# Nanobody variants against guanosine-3',5'-bis(diphosphate) 3'-pyrophosphohydrolase

The target was guanosine-3',5'-bis(diphosphate) 3'-pyrophosphohydrolase: MSKKQAKMTSVAYALAANAFDGVFDRGGRPYFEHCLEVCRKLGPKASDKLKQVAILHDYLEDVQGATRDDLIDMGFSPDVVESIVRLTKVHGKDYKDPDVYEEYLQGIEDNRMACLVKMCDFRHNSDLRRLKGVTEKDMKRSFKYQEGYYRLVNVANLWGWSSEQKEM

The starting nanobody, numbered sequentially along its chain, was: ELQLVESGGGLVQAGGSLTVSCAASGRSISDRPLGWSRQAPGKERELVAGIDDDGNAAYADTVKGRFTISRDNAKNTLYLQMNSLKPEDTAMYYCAATQKIGDNYYYAYWGQGTQVTVSG

Computed backbone of the complex, before any changes:
């Protein structure tokens, strides 16, 4: 039934693993493990589409030259690509500006898959245990991400969104 | 394109000191965390020191108190001062620079390494 989506999940894994090869976090782990952990935090019943959004959540932002049309042409469905677009910060905007950051989060809150994936992203990015040495700057960033996490939890609870639901 | 070139490695007696350097070119490194890693023969590469863009440093337990990481943003250069060297410190030393990916910084640029050999 969902062989196409299972195939696209495999394509997402391969795409992210290849695109971010040679990239390591401040604890010495491959960046791709971040993608896998965001995916794992969605839970074992997460759909293939949710997994694809999780695996590719940084792809449009951080892979040079990557576009939404590239993902469509590869066979990702429009709803998956739209969720990735909502997760993508626009180069040239200052996300330290509270109004810019607010607009970004509002775009995520309006989309179930983006919201659920960003919740998991916030939790993994707020985990200070991943760092070799924690600075005051790291603590402030973790606090900001924890605030973002709980904001999105409240939105998901308001609308009854969970990772166990299927896409319509 | 950001490129990193290490220098200053060599042979040193146990208990001695050595400074290795990393020159960056193509782009400024002043806006990002940097680090040093090392790889001894038959061992996995390990991060030994990191320094953020404000100059705050962190160290692996195995080198804490003996090594000092520093940066000179005006010269686009990273340093590792290694004191009280032990034979266990023998390794290829690699400079690394981060790139912001999503909401975090990740080491994405690496030099070719400089060999440090400590004889007892």
């Amino acid at each position: 039934m969902s062989k196409k989506q299972a195939k696209m999940t495999s394509v997402a894994y391969a795409l992210a693993a290849n695109a971010f090869d040679g990239v390591f976090d401040r604890g010495g782990r491959p960046y791709f493990e971040h993608c896998l952990e965001v995916c794992r935090k969605l839970g074992p019943k997460a759909s293939d589409k949710l997994k694809q959004v999780a695996i590719l959540h940084d792809y449009l932002e951080d892979v040079q030259g990557a576009t939404r049309d590239d993902l469509i042409d590869m066979g990702f469905s429009p709803d998956v690509v739209e969720s990735i677009v909502r997760l993508t910060k626009v180069h040239g905007k200052d996300y330290k500006d509270p109004d810019v950051y607010e607009e970004y989060l509002q775009g995520i809150e309006d989309n179930r898959m983006a919201c659920l994936v960003k919740m998991c992203d916030f939790r993994h990015n707020s985990d200070l245990r991943r760092l070799k040495g924690v600075t005051e700057k790291d603590m402030k960033r973790s606090f900001k991400y924890q605030e973002g996490y709980y904001r999105l939890v409240n939105v998901a609870n308001l609308w009854g969104w969970s990772s166990e639901q299927k896409e319509m | 394109e950001l490129q990193l070139v290490e220098s200053g490695g060599g042979l040193v007696q146990a208990g001695g000191s050595l400074t290795v350097s990393c020159a960056a070119s193509g782009r400024s490194i002043s806006d990002r965390p940097l680090g040093w890693s090392r790889q001894a023969p038959g061992k996995e590469r390990e991060l030994v020191a990191g320094i953020d863009d404000d100059g705050n440093a962190a160290y692996a337990d195995t080198v804490k108190g003996r090594f000092t990481i520093s940066r000179d943003n005006a010269k686009n250069t990273l340093y590792l001062q290694m004191n009280s060297l032990k034979p266990e410190d023998t390794a290829m030393y690699y400079c690394a620079a981060t790139q912001k990916i999503g909401d975090n910084y990740y080491y994405a640029y690496w030099g070719q390494g400089t060999q440090v050999t400590v004889s007892g």

All structures and binding outcomes here are computed predictions, not measurements.

## CDR2 and the flanks of CDR3

In round 1, the predicted effect of N56H and A108W, judged against the starting design, was a large reduction in binding. Binder Asn56 had rested against target Thr135, and binder Ala108 against target Val23. The larger rings may have crowded these sites, but the variant could not be placed reliably. The starting design remained the reference, the best so far and the basis for the next mutations.

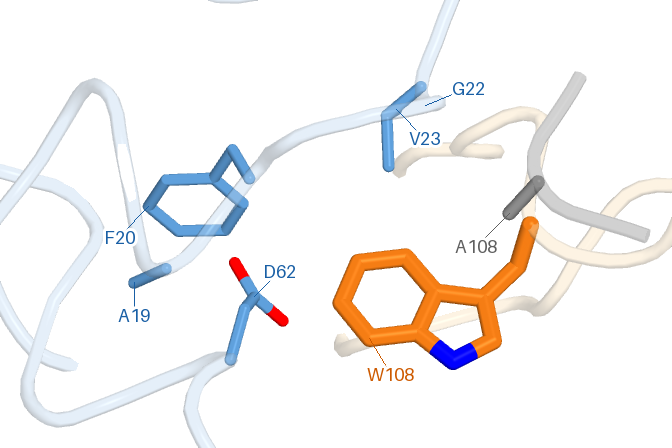
A108W, overlaid on the reference pose near target Phe20 and Val23, with the old side chain gray, the new one orange and target residues blue. In every panel, a dashed line is a polar contact in that particular model; a bond that most other predictions lack is treated as absent in the text.

The Q99R and Y105D form in round 2 was predicted to grip the target more tightly, and became the reference. Binder Gln99 had only grazed target Asp62, whereas the longer Arg99 hydrogen-bonded to its backbone. Position 105 brushed target Arg26 both before and after. The new bond may have helped, although neither mutation was tested alone.

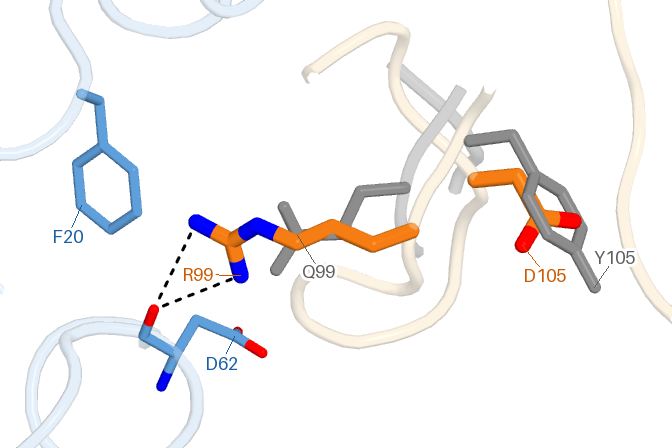
Q99R and Y105D, with target Phe20 and Asp62.

## The middle of CDR3 and its neighbors

Round 3 introduced G102I and D103R, and the takeaway was that predicted binding deteriorated sharply. The backbone of binder Gly102 had hydrogen-bonded to target Asp62, while binder Asp103 had formed salt bridges with target Lys89 and Lys118. No dependable pose emerged. Arginine could have repelled the lysines, and isoleucine could have strained a loop shape that glycine allowed.

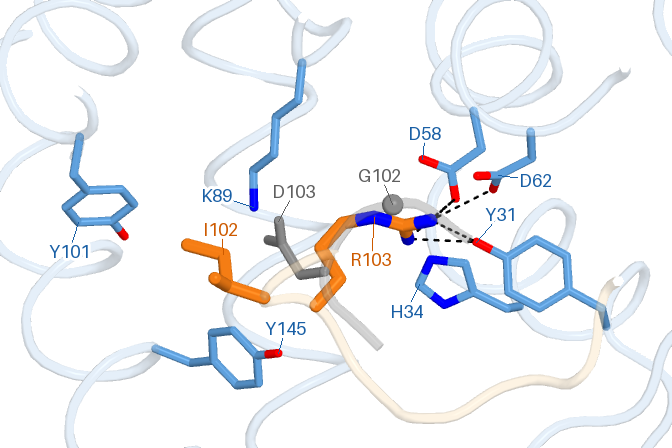
G102I and D103R, with target Asp58, Asp62, Lys89 and Tyr145.

A note on R99N and I101Q, in round 4: modeled binding went down steeply. Binder Ile101 had nestled among target Phe20, Val23, Tyr31, Asp58 and Asp62. Polar glutamine probably suited the hydrophobic part of that site poorly, and Asn99 may have fallen short of the backbone that Arg99 had reached. The variant's placement was too uncertain to check either idea.

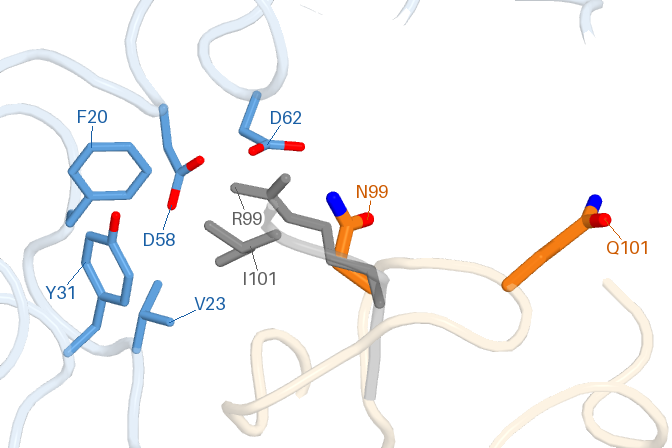
R99N and I101Q, overlaid on the reference pose near target Phe20, Val23, Tyr31 and Asp62.

In round 5, the complex bearing R99H and D103A was predicted to be far looser than the reference. Alanine could not reproduce binder Asp103's salt bridges, and histidine may have given up the bond to target Asp62. The pose was unresolved, but the failure showed that a pair of mutations here could be costly without reversing any charge.

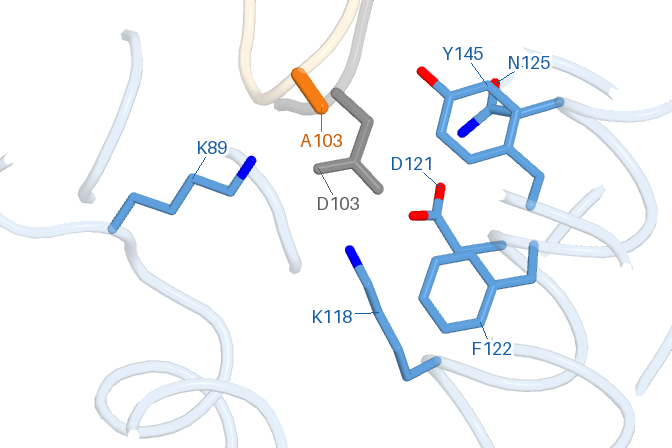
D103A, with target Lys89, Lys118, Asp121 and Tyr145.

The computed effect of Y106H and Y107W in round 6 was a large drop in binding. Binder Tyr106 had lain against target Val23, Phe24, Asp25 and Tyr31. Binder Tyr107 had shared a backbone-to-backbone hydrogen bond with target Phe24 and leaned on Asp25 and Arg26. No convincing pose remained, perhaps because histidine covered too little surface or tryptophan needed too much room.

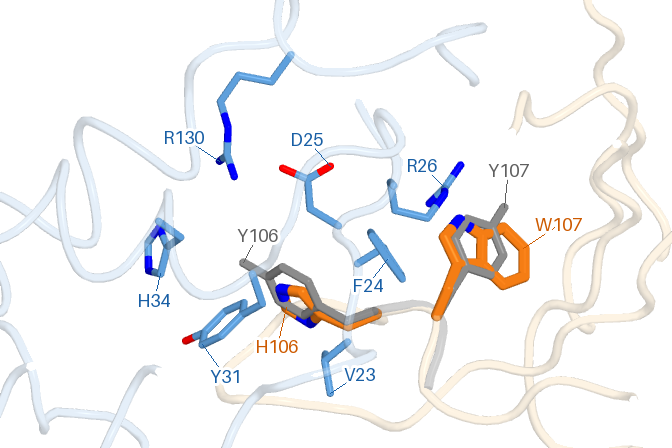
Y106H and Y107W, with target Val23, Phe24, Arg26 and Tyr31.

The G102A and D103N form in round 7 was expected to hold the target far less tightly. These were small changes: a methyl group where the binder's backbone met target Asp62, and a neutral amide facing target Lys89 and Lys118. Yet the binder no longer settled into a reliable position, suggesting that glycine's compactness, aspartate's charge or both mattered.

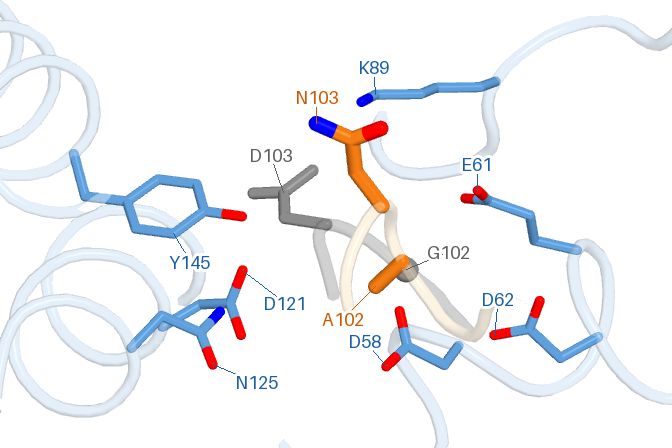
G102A and D103N, with target Asp62, Lys89 and Tyr145.

For A58Y and D103Y in round 8, the takeaway was much poorer predicted binding. Binder Ala58 had sat against target Gly133, where a ring might not fit. Tyr103 added bulk and removed the charge that had paired with the target lysines. Without a trustworthy pose, the damage could not be located.

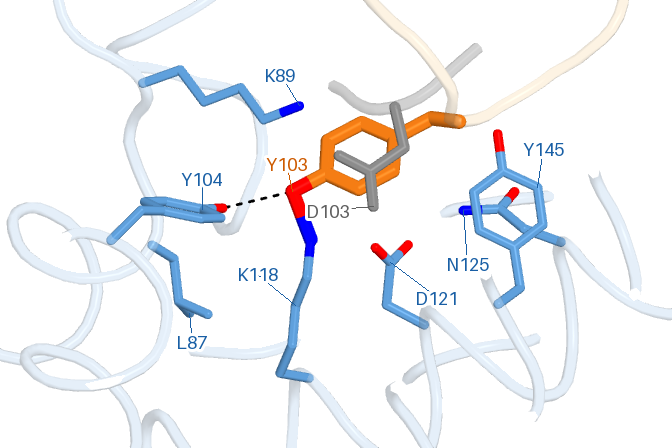
D103Y, with target Lys89, Lys118 and Tyr145.

With N104T and Y106N in round 9, computed binding went far down. In the reference, binder Asn104 had hydrogen-bonded to target Asn125 and Tyr145. Threonine may have been too short for those partners, and Asn106 lacked the ring that had covered target Val23 and Tyr31. The new contacts could not be established.

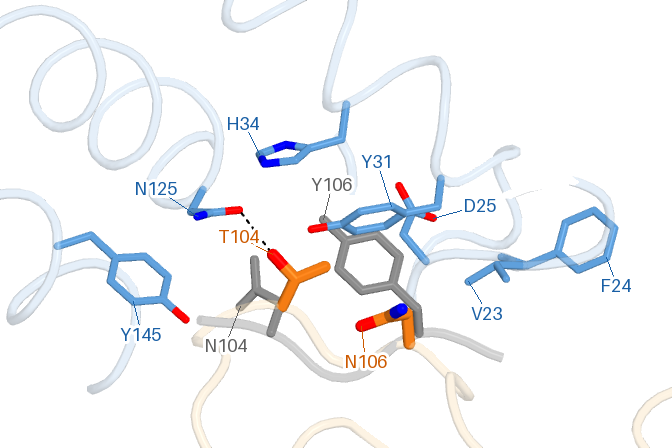
N104T and Y106N, with target Val23, Tyr31, Asn125 and Tyr145.

## Polar side chains along CDR3

In round 10, the complex bearing R99K and D105Q was predicted to be tighter, and both mutations were carried forward. Binder Lys99 only skimmed target Asp62, giving up arginine's hydrogen bond, while Gln105 stayed at the fringe of target Arg26. Binder Lys100 also came near the like-charged target Lys89. These contacts did not explain the gain.

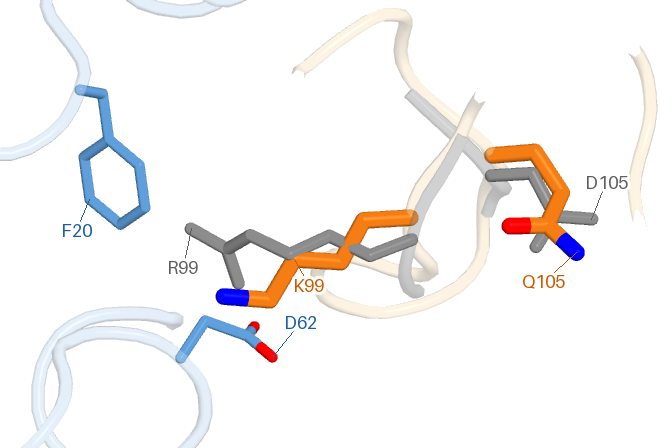
R99K and D105Q, with target Phe20 and Asp62.

The predicted effect of N104E in round 11 was an improvement in binding, making this the new reference. Binder Asn104 had by then been hydrogen-bonding to target Asn125 and Arg141. Glu104 formed salt bridges with target Arg130 and Arg141, hydrogen-bonded to Tyr145, and pressed against Asn125 and Tyr145. This lone mutation earned the credit, probably because its added reach and negative charge suited the arginines.

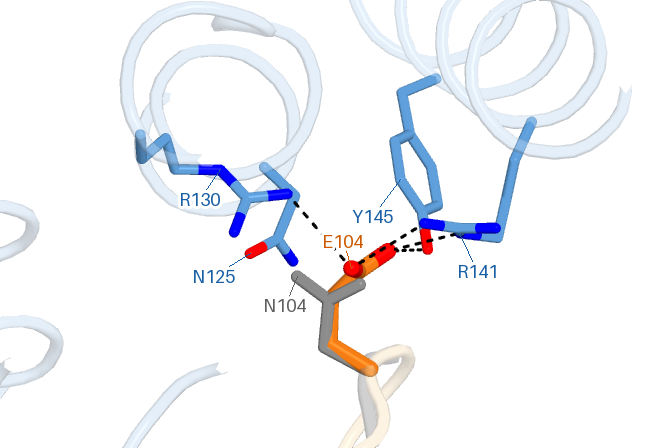
N104E, with target Asn125, Arg130, Arg141 and Tyr145.

## Aromatic contacts and the target's basic patch

The Y106V and Y107F form in round 12 was modeled as gripping far less tightly. Binder Val106 kept target Val23 and Tyr31 but lost Phe24 and Asp25, while binder Phe107 kept its backbone bond but lost target Arg26.

The changes spread along the loop. Binder Ile101 lost target Val23, binder Glu104 lost its bridge to target Arg141, and binder Gly102 switched from target Asp62 to Glu61. A new salt bridge from binder Lys99 to target Asp62, and contact between binder Leu47 and target Lys132, apparently could not compensate.

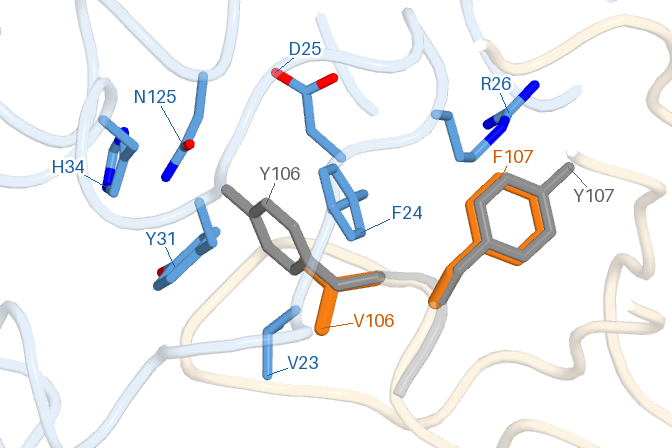
Y106V and Y107F, with target Val23, Phe24, Asp25, Arg26 and Tyr31.

Round 13 paired I101Y with D103E, and predicted binding deteriorated badly. No clear pose was found. Glutamate preserved the charge facing target Lys89 and Lys118 but may have misplaced it, or tyrosine may have overfilled binder Ile101's site.

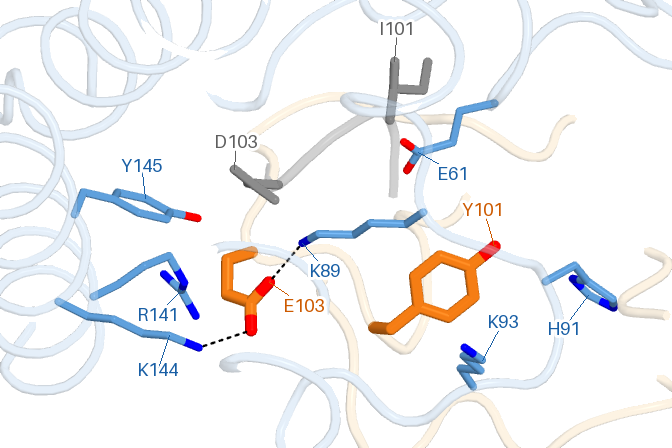
I101Y and D103E, with target Glu61, Lys89, Arg141 and Tyr145.

A note on I101M and D103A, in round 14: expected binding fell sharply. As in round 5, a binder with Ala103 could not be positioned reliably, consistent with a need for the bridges to the target lysines. Whether methionine alone could replace isoleucine remained open.

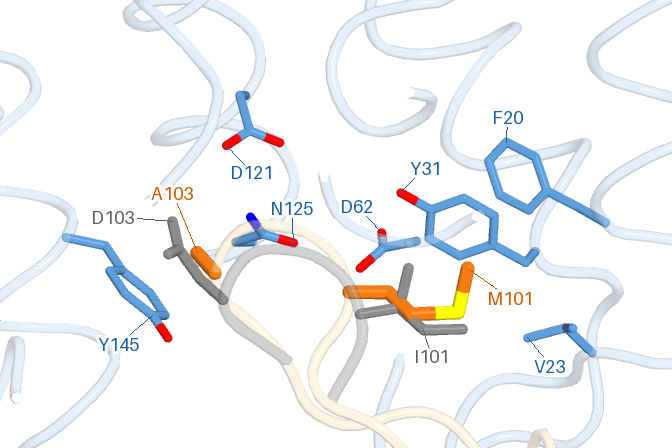
I101M and D103A, with target Phe20, Val23, Tyr31 and Tyr145.

In round 15, the complex bearing D103I and Y106V was predicted to be much looser. Its geometry was uncertain, but binder Ile103 offered the target lysines no charge, and binder Val106 again lacked the ring that had reached target Phe24 and Asp25.

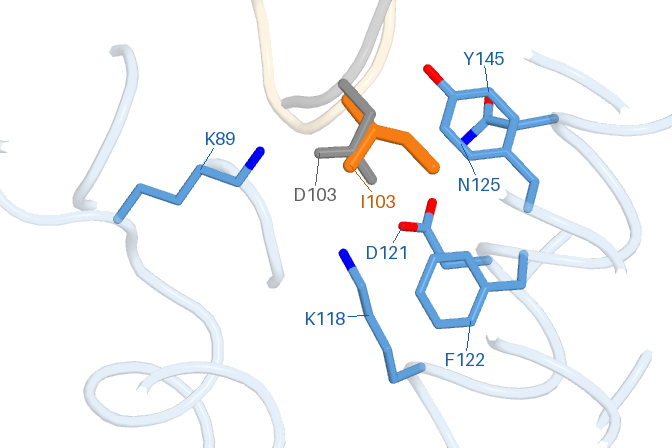
D103I, with target Lys89, Lys118 and Tyr145.

The modeled effect of E104T and Y107F in round 16 was a large reduction in binding. Binder Thr104 lost the bridges to target Arg130 and Arg141 and scarcely reached Asn125 and Tyr145. Binder Phe107 retained its backbone bond to target Phe24 but no longer lay against Phe24, Asp25 or Arg26. Either loss could have contributed.

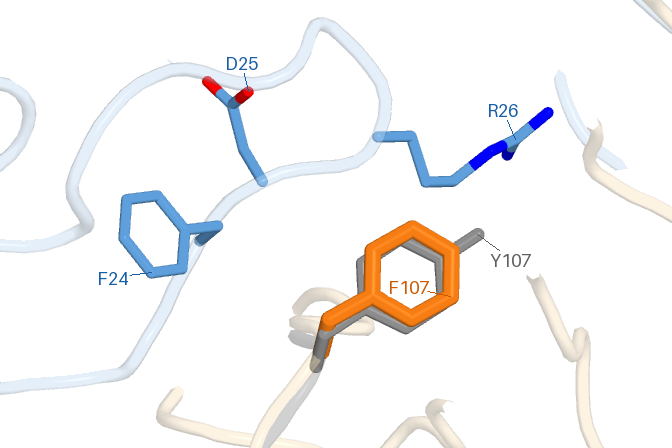
Y107F, with target Phe24, Asp25 and Arg26.

## Positions across the three loops

The D54R and G102Y form in round 17 was predicted to grip far more weakly. Binder Asp54 had formed a salt bridge with target Lys137, which arginine would tend to repel. Tyr102 may also have crowded the loop's approach to target Asp62, though no firm pose was available to show this.

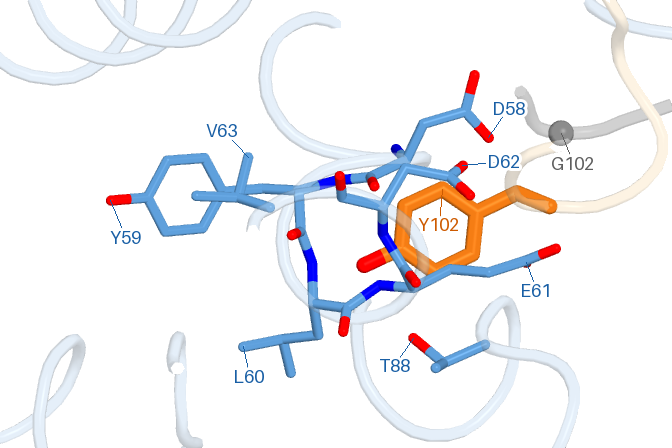
G102Y, overlaid on the reference pose near target Asp58, Glu61 and Asp62.

For D31T and Q105D in round 18, the takeaway was that predicted binding held about steady, so the reference stayed. Binder position 31 made no consistent target contact in either form, and position 105 still only brushed target Arg26. Binder Lys100 was no longer close to target Lys89, with no evident benefit.

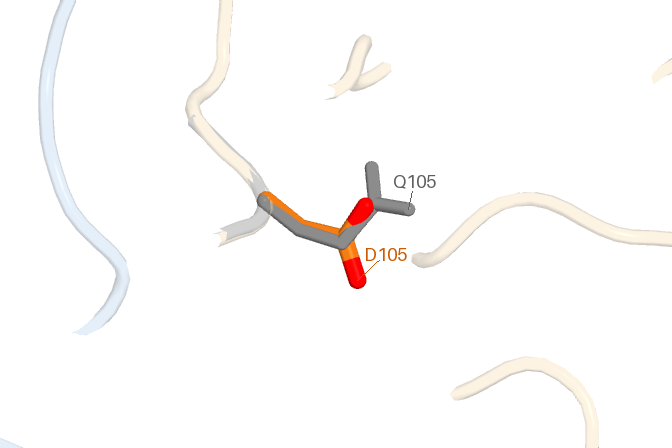
Q105D, with no target residue near enough to draw.

## The whole interface

The best-ranked design came from round 11 and differed from the start by Q99K, N104E and Y105Q: ELQLVESGGGLVQAGGSLTVSCAASGRSISDRPLGWSRQAPGKERELVAGIDDDGNAAYADTVKGRFTISRDNAKNTLYLQMNSLKPEDTAMYYCAATKKIGDEQYYAYWGQGTQVTVSG

Its predicted binding was far better than the starting design's, and its interface was modeled with moderate confidence.

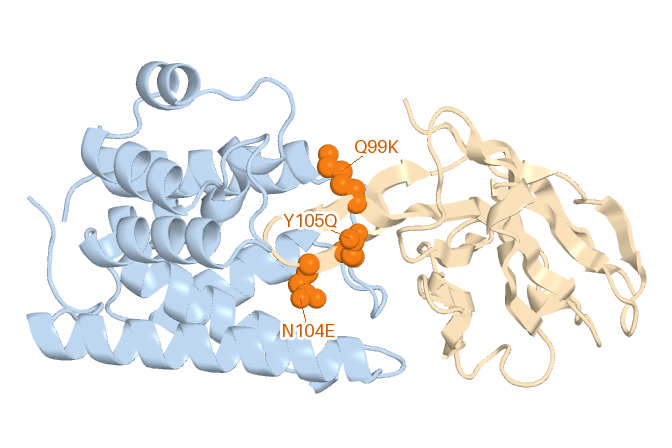
The final complex, with the target pale blue, the binder pale orange and side chains that differ from the start as orange spheres.

The predictions favored an interface carried by CDR3, with acids facing the target's basic residues: binder Asp103 for target Lys89 and Lys118, despite nearby Asp121, and binder Glu104 for target Arg130 and Arg141. They also favored hydrophobic Ile101, compact Gly102, and aromatic Tyr106 and Tyr107, the last pairing its backbone with target Phe24. Binder Asp53 and Asp54 added salt bridges to target Lys137, and binder Trp110 lay against target Phe24. Binder positions 31, 99 and 105 allowed some variation.

The changes to avoid were replacing Asp103, enlarging Gly102, shortening residue 104 to threonine, and exchanging Ile101 or either tyrosine, although each of these warnings rested on paired mutations.